# A nanobody against an archaeal exosome protein

The surface this nanobody covers is largely helical, with small and aliphatic side chains bordered by exposed backbone. It belongs to an exosome protein from a Nitrososphaerota archaeon, and the sequence shown may be one domain of that protein.

Target: MAGNEIQSVEVSFFVHATEDESRLVRAVSSFFSLSEPEVEALEGHFGNRISHVTFRVTREGAARLFSRIVALLSGEETVAILGDRGRNIDERGALYLRFSKQELLAGRLVLAENDPVRLKLKPRGYLKGDPATFYAARLGRHPH

Starting nanobody: EVQLVESGGGLVQAGGSLRLSCVASGIISDKTLYAWYRQPPGNERDWVATIVSNLKYYADSVKGRFTVSRDNAKNTLYLQMNSLEPEDTATYYCWDKDRAIWGQGTLVTVSS

Co-folded model of the target and the binder:
């Protein structure tokens, strides 16, 4: 299975005091087929309540999630991700993807920078060579 | 309905060069990811190279020897293969991600 190359995916986002936490959690969980999140209560700069929601998926679940993301990304979105590699791929080979919370509530996967649902994908083991090459090979992959 | 057709394969001696072409019956776009794969006899299909916009990526085994390119006016993708080795023997396929289509493949045989 080609998906064994991704060890884990962390899906995280913030819930602001004016947002419906249970609705956001349900939408993200349903869209990505995730189980129970970890929720951390935080205090914003002005003392307002903020929740930080994190889902963690490993092994076969992470592989399936990665394969689904690859199938949903267009060529244009792939260009955007690979073209800004310093922002989207770190030195240890983790891939960061950022999607619109609002579009996810509507059932659509759309790249966004502001207040996103963030995915951090970690490859299995140490990447030999350029991490950008690793993801270029896989972001365009035909599903088997 | 768009189709991809690979050509340019054949028999070549080690150290030689070939240029493969992949002609699309529809428009080639800068916004679509295209890739070359190869399938050695009795083995699985392996990634060779990717071109998306002005970005080009290569498998370690071909880096420095192979070059991928695109000519939008001709609706054609190319794979220039230099310094060929017997291990490069395979059927080569092009892949269009957005349309989810392969070509039929073109056989490259590298003799020692």

Residues are numbered sequentially along each chain, without an antibody numbering scheme. The binder's CDR2 lies against target Val79, Leu82, Ala132, Thr133 and Ala136. CDR1 meets target Glu76 and Gly140, while CDR3 hydrogen-bonds to the target backbone at Val70, Gly75, Leu139 and Gly140.

All structures and verdicts here come from computed predictions of the interface, with no affinity measured. Each round makes substitutions in the binder and is compared with the parent sequence, the best design up to that point.

## The CDR2 face and its neighbours

Round 1 makes p.Tyr57Phe in CDR2, where the tyrosine rests on target Ala132, Thr133 and Ala136. The substitution is predicted to be tolerated, and the parent sequence stays as it is. Phenylalanine keeps both alanines but loses Thr133, which suggests that the hydroxyl contributes little.

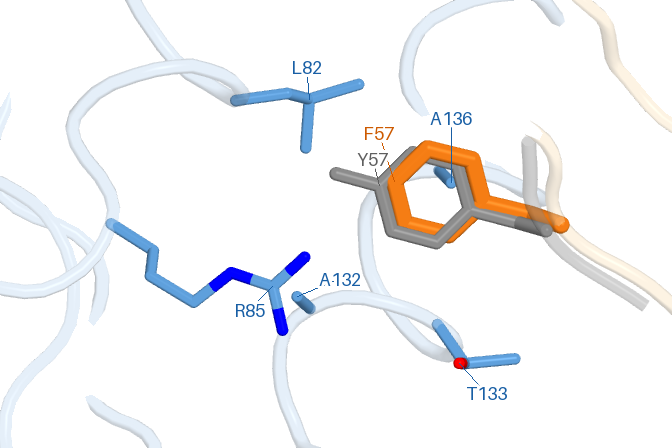
The binder's p.Tyr57Phe near target Ala132, Thr133 and Ala136, with the old side chain in gray, the new one in orange and target residues in blue. Dashes in these pictures mark polar contacts in a single prediction; the discussion ignores those that don't recur across predictions.

Round 2 combines p.Thr32Val + p.Tyr57Glu + p.Asp98Tyr. Binder Thr32 grazes target Gly75, Tyr57 covers the alanine patch, and Asp98 hydrogen-bonds to the Gly75 backbone. The set is predicted to be damaging, and no reliable pose emerges. Placing a charge on a nonpolar patch or losing the aspartate could each be responsible, but the effects cannot be separated.

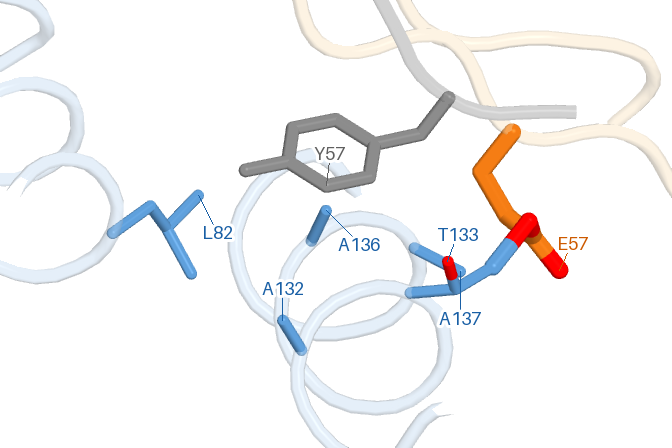
The p.Tyr57Glu substitution beside target Ala132, Thr133 and Ala136.

In round 3, p.Thr32Gly + p.Leu33Asn + p.Tyr57Phe alters the light touch on target Gly75, the leucine lying against Gly140 and the ring on the alanines. Together these are predicted to be damaging, leaving the binding mode uncertain. Since Phe57 alone is tolerated, suspicion falls on the CDR1 pair in this background.

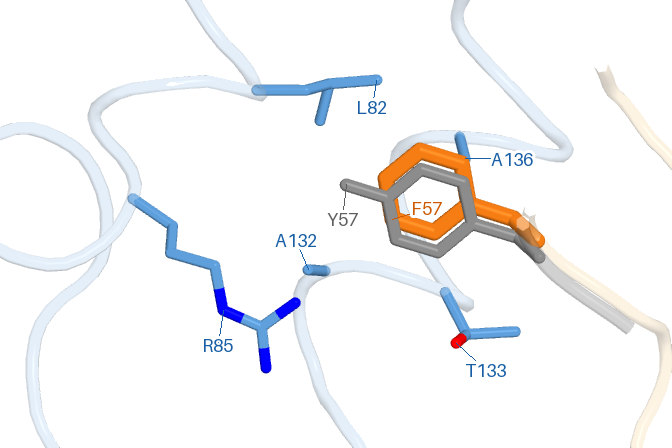
The p.Tyr57Phe substitution with target Leu82, Ala132 and Ala136.

Round 4 isolates the CDR1 residue against target Gly140 with p.Leu33Thr. This is predicted to be damaging, and the nanobody has no dependable placement. A shorter side chain that branches close to the backbone may fit poorly where the leucine sits.

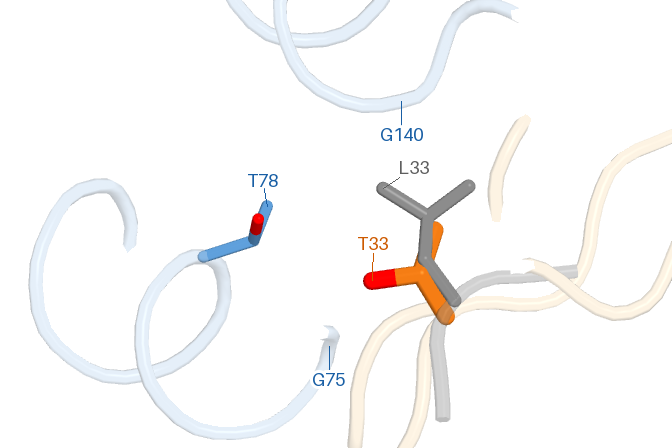
The p.Leu33Thr substitution near target Gly75, Thr78 and Gly140.

Round 5 introduces p.Ser53Tyr, at a CDR2 serine that lies against target Val79. The substitution is predicted to be damaging. There is no trustworthy pose to inspect, but a large ring may crowd the helix.

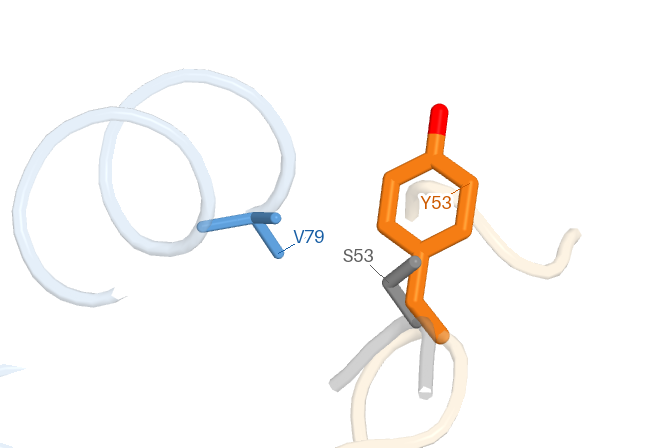
The p.Ser53Tyr substitution next to target Val79.

Round 6 applies p.Ser53Lys + p.Tyr58Phe + p.Lys97Arg. Binder Ser53 meets target Val79, and Tyr58 skims Thr133. Lys97 lies on Gly140 and hydrogen-bonds to the backbone of Val70 and Leu139. The combination is predicted to be damaging, with no convincing complex. Extra bulk at 53 is one possible cause, and another is that arginine's broad tip cannot reproduce the lysine's bonds.

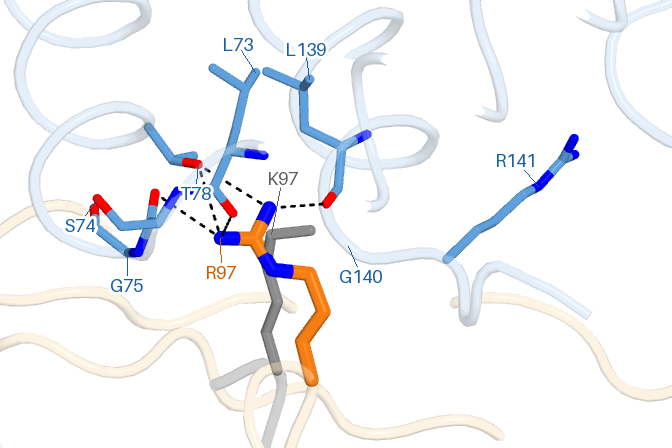
The p.Lys97Arg substitution among target Leu73, Leu139 and Gly140.

## CDR1 and CDR2 along the Gly75–Gly83 stretch

Round 7 makes p.Lys31Asn. The lysine lies against target Glu76, and their backbones share a hydrogen bond. Asparagine is predicted to be damaging here and yields no settled pose. It could in principle make the same backbone bond, so the loss more likely involves lysine's length or its positive charge near the glutamate.

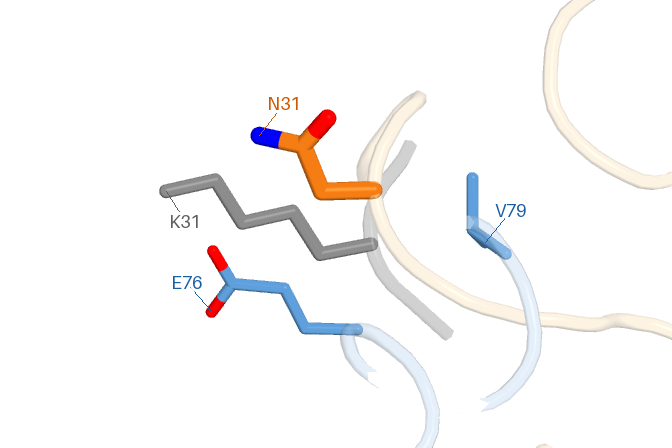
The p.Lys31Asn substitution beside target Glu76 and Val79.

In round 8, p.Leu55Trp replaces the CDR2 leucine that contacts target Leu82. The change is predicted to be damaging, and the complex cannot be modelled with confidence. Tryptophan is hydrophobic too, but its rigid rings may be too wide for the site.

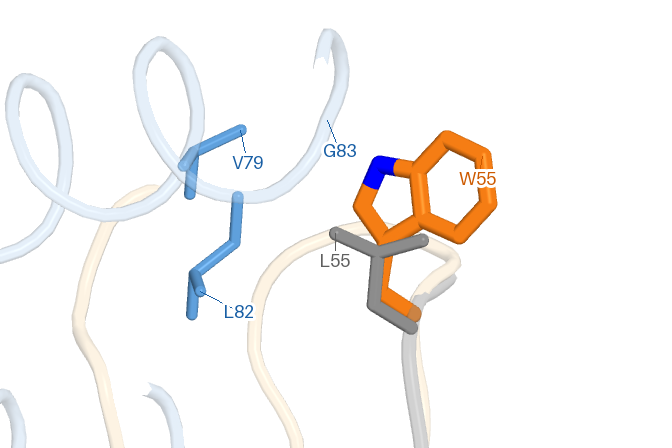
The p.Leu55Trp substitution facing target Val79, Leu82 and Gly83.

Round 9 brings together p.Thr32Gly + p.Ser53Gly + p.Tyr57Phe, at residues that respectively brush target Gly75, contact Val79 and cover the alanine patch. This set is predicted to be advantageous and becomes the parent sequence. Both glycines touch the target only lightly, while Phe57 reaches Leu82 as well as Ala132 and Ala136. Trimming side chains may let the loops settle better against the helix, although this round cannot credit any one substitution.

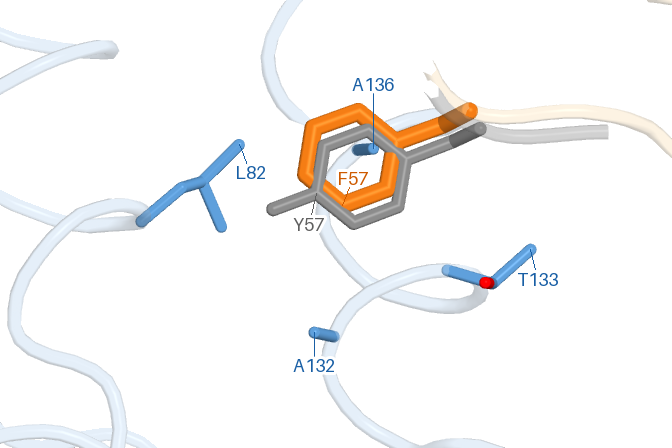
The p.Tyr57Phe substitution with target Leu82, Ala132, Thr133 and Ala136.

Round 10 makes p.Leu33Asn, where the leucine now contacts target Thr78 and Gly140. Predicted to be advantageous, it is carried forward. Asn33 merely grazes Gly75, Thr78, Leu139 and Gly140. Binder Val52 gains contact with Thr78, and Lys97 loses its bond to Leu139. These contacts do not clearly explain the gain.

The comparison with round 3 is informative, because that design differs from this one only in having serine at 53. Gly53 therefore appears to be what makes this combination work in the predictions.

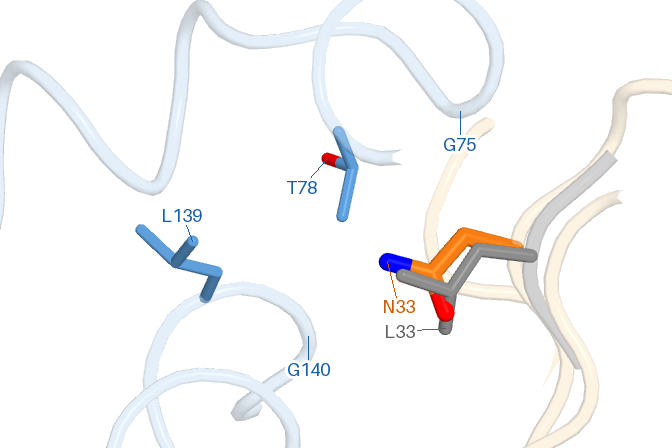
The p.Leu33Asn substitution among target Gly75, Thr78, Leu139 and Gly140.

## CDR3 at the start of the helix

Round 11 introduces p.Asp98Arg, replacing the aspartate that hydrogen-bonds to the backbone of target Gly75. This is predicted to be severely damaging, with no credible pose. Gly75 begins a helix, where free backbone NH groups generally suit a short, negatively charged acceptor. Arginine cannot fill that role, and neither can the tyrosine included in round 2.

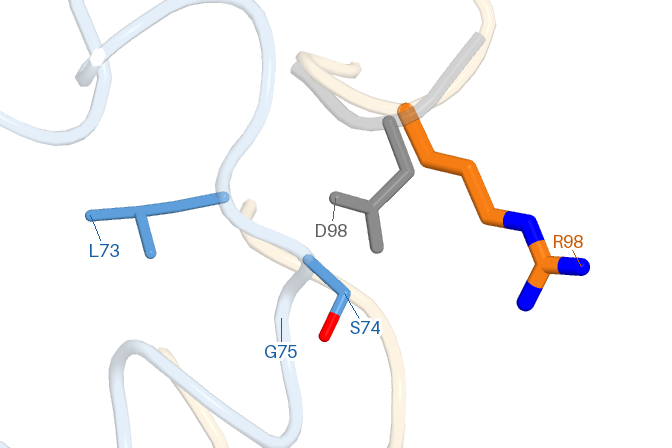
The p.Asp98Arg substitution near target Leu73, Ser74 and Gly75.

## CDR2 around Leu82 and the alanine patch

Round 12 restores the hydroxyl with p.Phe57Tyr. In the current parent sequence, the phenylalanine contacts target Leu82, Ala132, Thr133 and Ala136. The reversion is predicted to be tolerated but is not adopted. Tyrosine touches the same residues, again suggesting that the ring does the work.

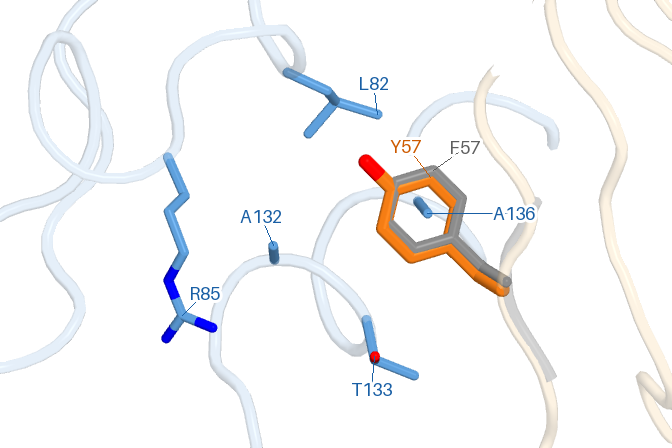
The p.Phe57Tyr substitution over target Leu82, Ala132, Thr133 and Ala136.

Round 13 exchanges the ring on that same patch through p.Phe57Arg. Arginine is predicted to be strongly damaging, and its placement remains unresolved. A flexible, charged side chain is probably a poor cover for this mostly nonpolar surface.

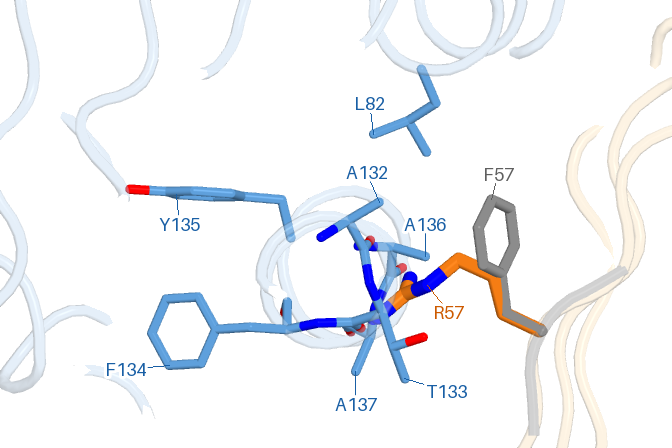
The p.Phe57Arg variant laid onto the earlier design's pose, near target Leu82, Ala132 and Ala136.

Round 14 makes p.Leu55Met, at a leucine now touching target Val79 and Leu82. The substitution is predicted to be advantageous and enters the parent sequence. Methionine keeps both contacts and extends to Gly83, while binder Val52 loses contact with Gly75 and Val79. A slender, flexible chain plausibly follows the helix into the space that glycine leaves open.

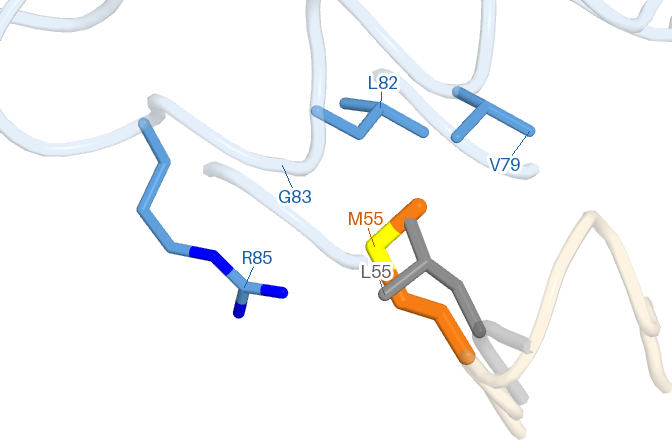
The p.Leu55Met substitution along target Val79, Leu82 and Gly83.

In round 15, p.Phe57Leu replaces the ring spanning target Leu82 and the alanine patch. The result is predicted to be severely damaging, without a reliable pose. Hydrophobicity alone is evidently insufficient, and leucine probably lacks the breadth and flatness that phenylalanine and tyrosine share.

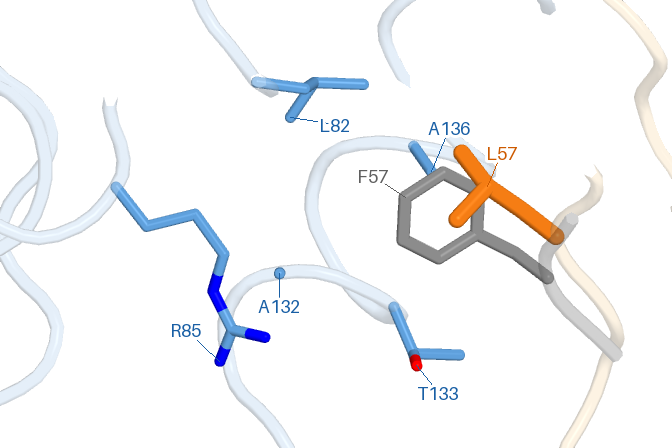
The p.Phe57Leu substitution near target Leu82, Ala132 and Ala136.

Round 16 makes p.Met55Tyr, where the methionine runs along target Val79, Leu82 and Gly83. Tyrosine is predicted to be highly damaging and gives no well-defined complex. Taken with the tryptophan of round 8, this suggests that the site accommodates aliphatic chains more readily than bulky rings.

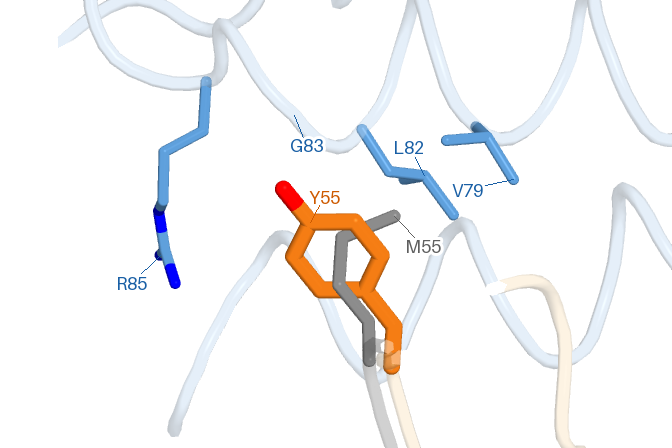
The p.Met55Tyr substitution facing target Val79, Leu82 and Gly83.

## The assembled interface

The best design is that of round 14, carrying p.Thr32Gly + p.Leu33Asn + p.Ser53Gly + p.Leu55Met + p.Phe57 in place of the original tyrosine. It is predicted to be far better than the starting nanobody, although confidence in its interface is only moderate.

Final nanobody: EVQLVESGGGLVQAGGSLRLSCVASGIISDKGNYAWYRQPPGNERDWVATIVGNMKFYADSVKGRFTVSRDNAKNTLYLQMNSLEPEDTATYYCWDKDRAIWGQGTLVTVSS

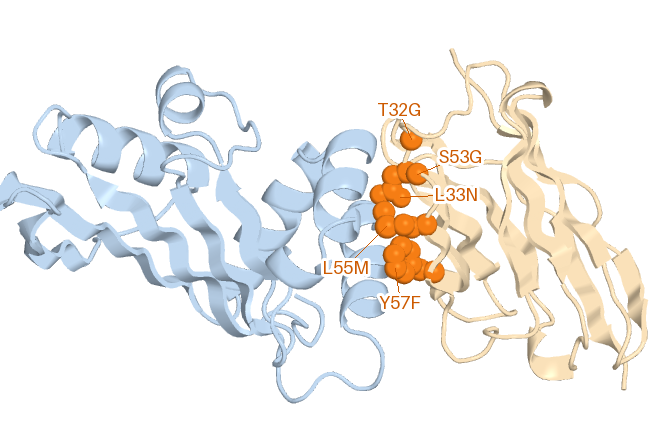
The whole final complex, with the target in pale blue, the binder in pale orange and side chains that differ from the start as orange spheres.

## What the target wants

The predictions favor a nonpolar CDR2 face. Binder position 57 needs an aromatic ring, phenylalanine or tyrosine, over target Leu82, Ala132, Thr133 and Ala136. Position 55 does best with methionine along Val79, Leu82 and Gly83. Glycine is favored at 53, and the predicted benefit of Asn33 is seen only with both Gly32 and Gly53 present.

Around that face, the predictions favor keeping Lys31 against target Glu76 and Asp98 at the Gly75 backbone. Lys97 bonds to the backbone of target Val70 and Leu73 in the final model, though it is never varied alone. Other binder contacts remain untested: Trp47 on Thr133 and Ala137, Val52 on Thr78, Trp95 on His142 and the Gly140 backbone, and Trp102 on His142.

The substitutions to avoid, on these predictions, are large side chains at 53, aromatic rings at 55, leucine or a charged residue at 57, arginine at 98, asparagine at 31 and, at least in the starting background, threonine at 33.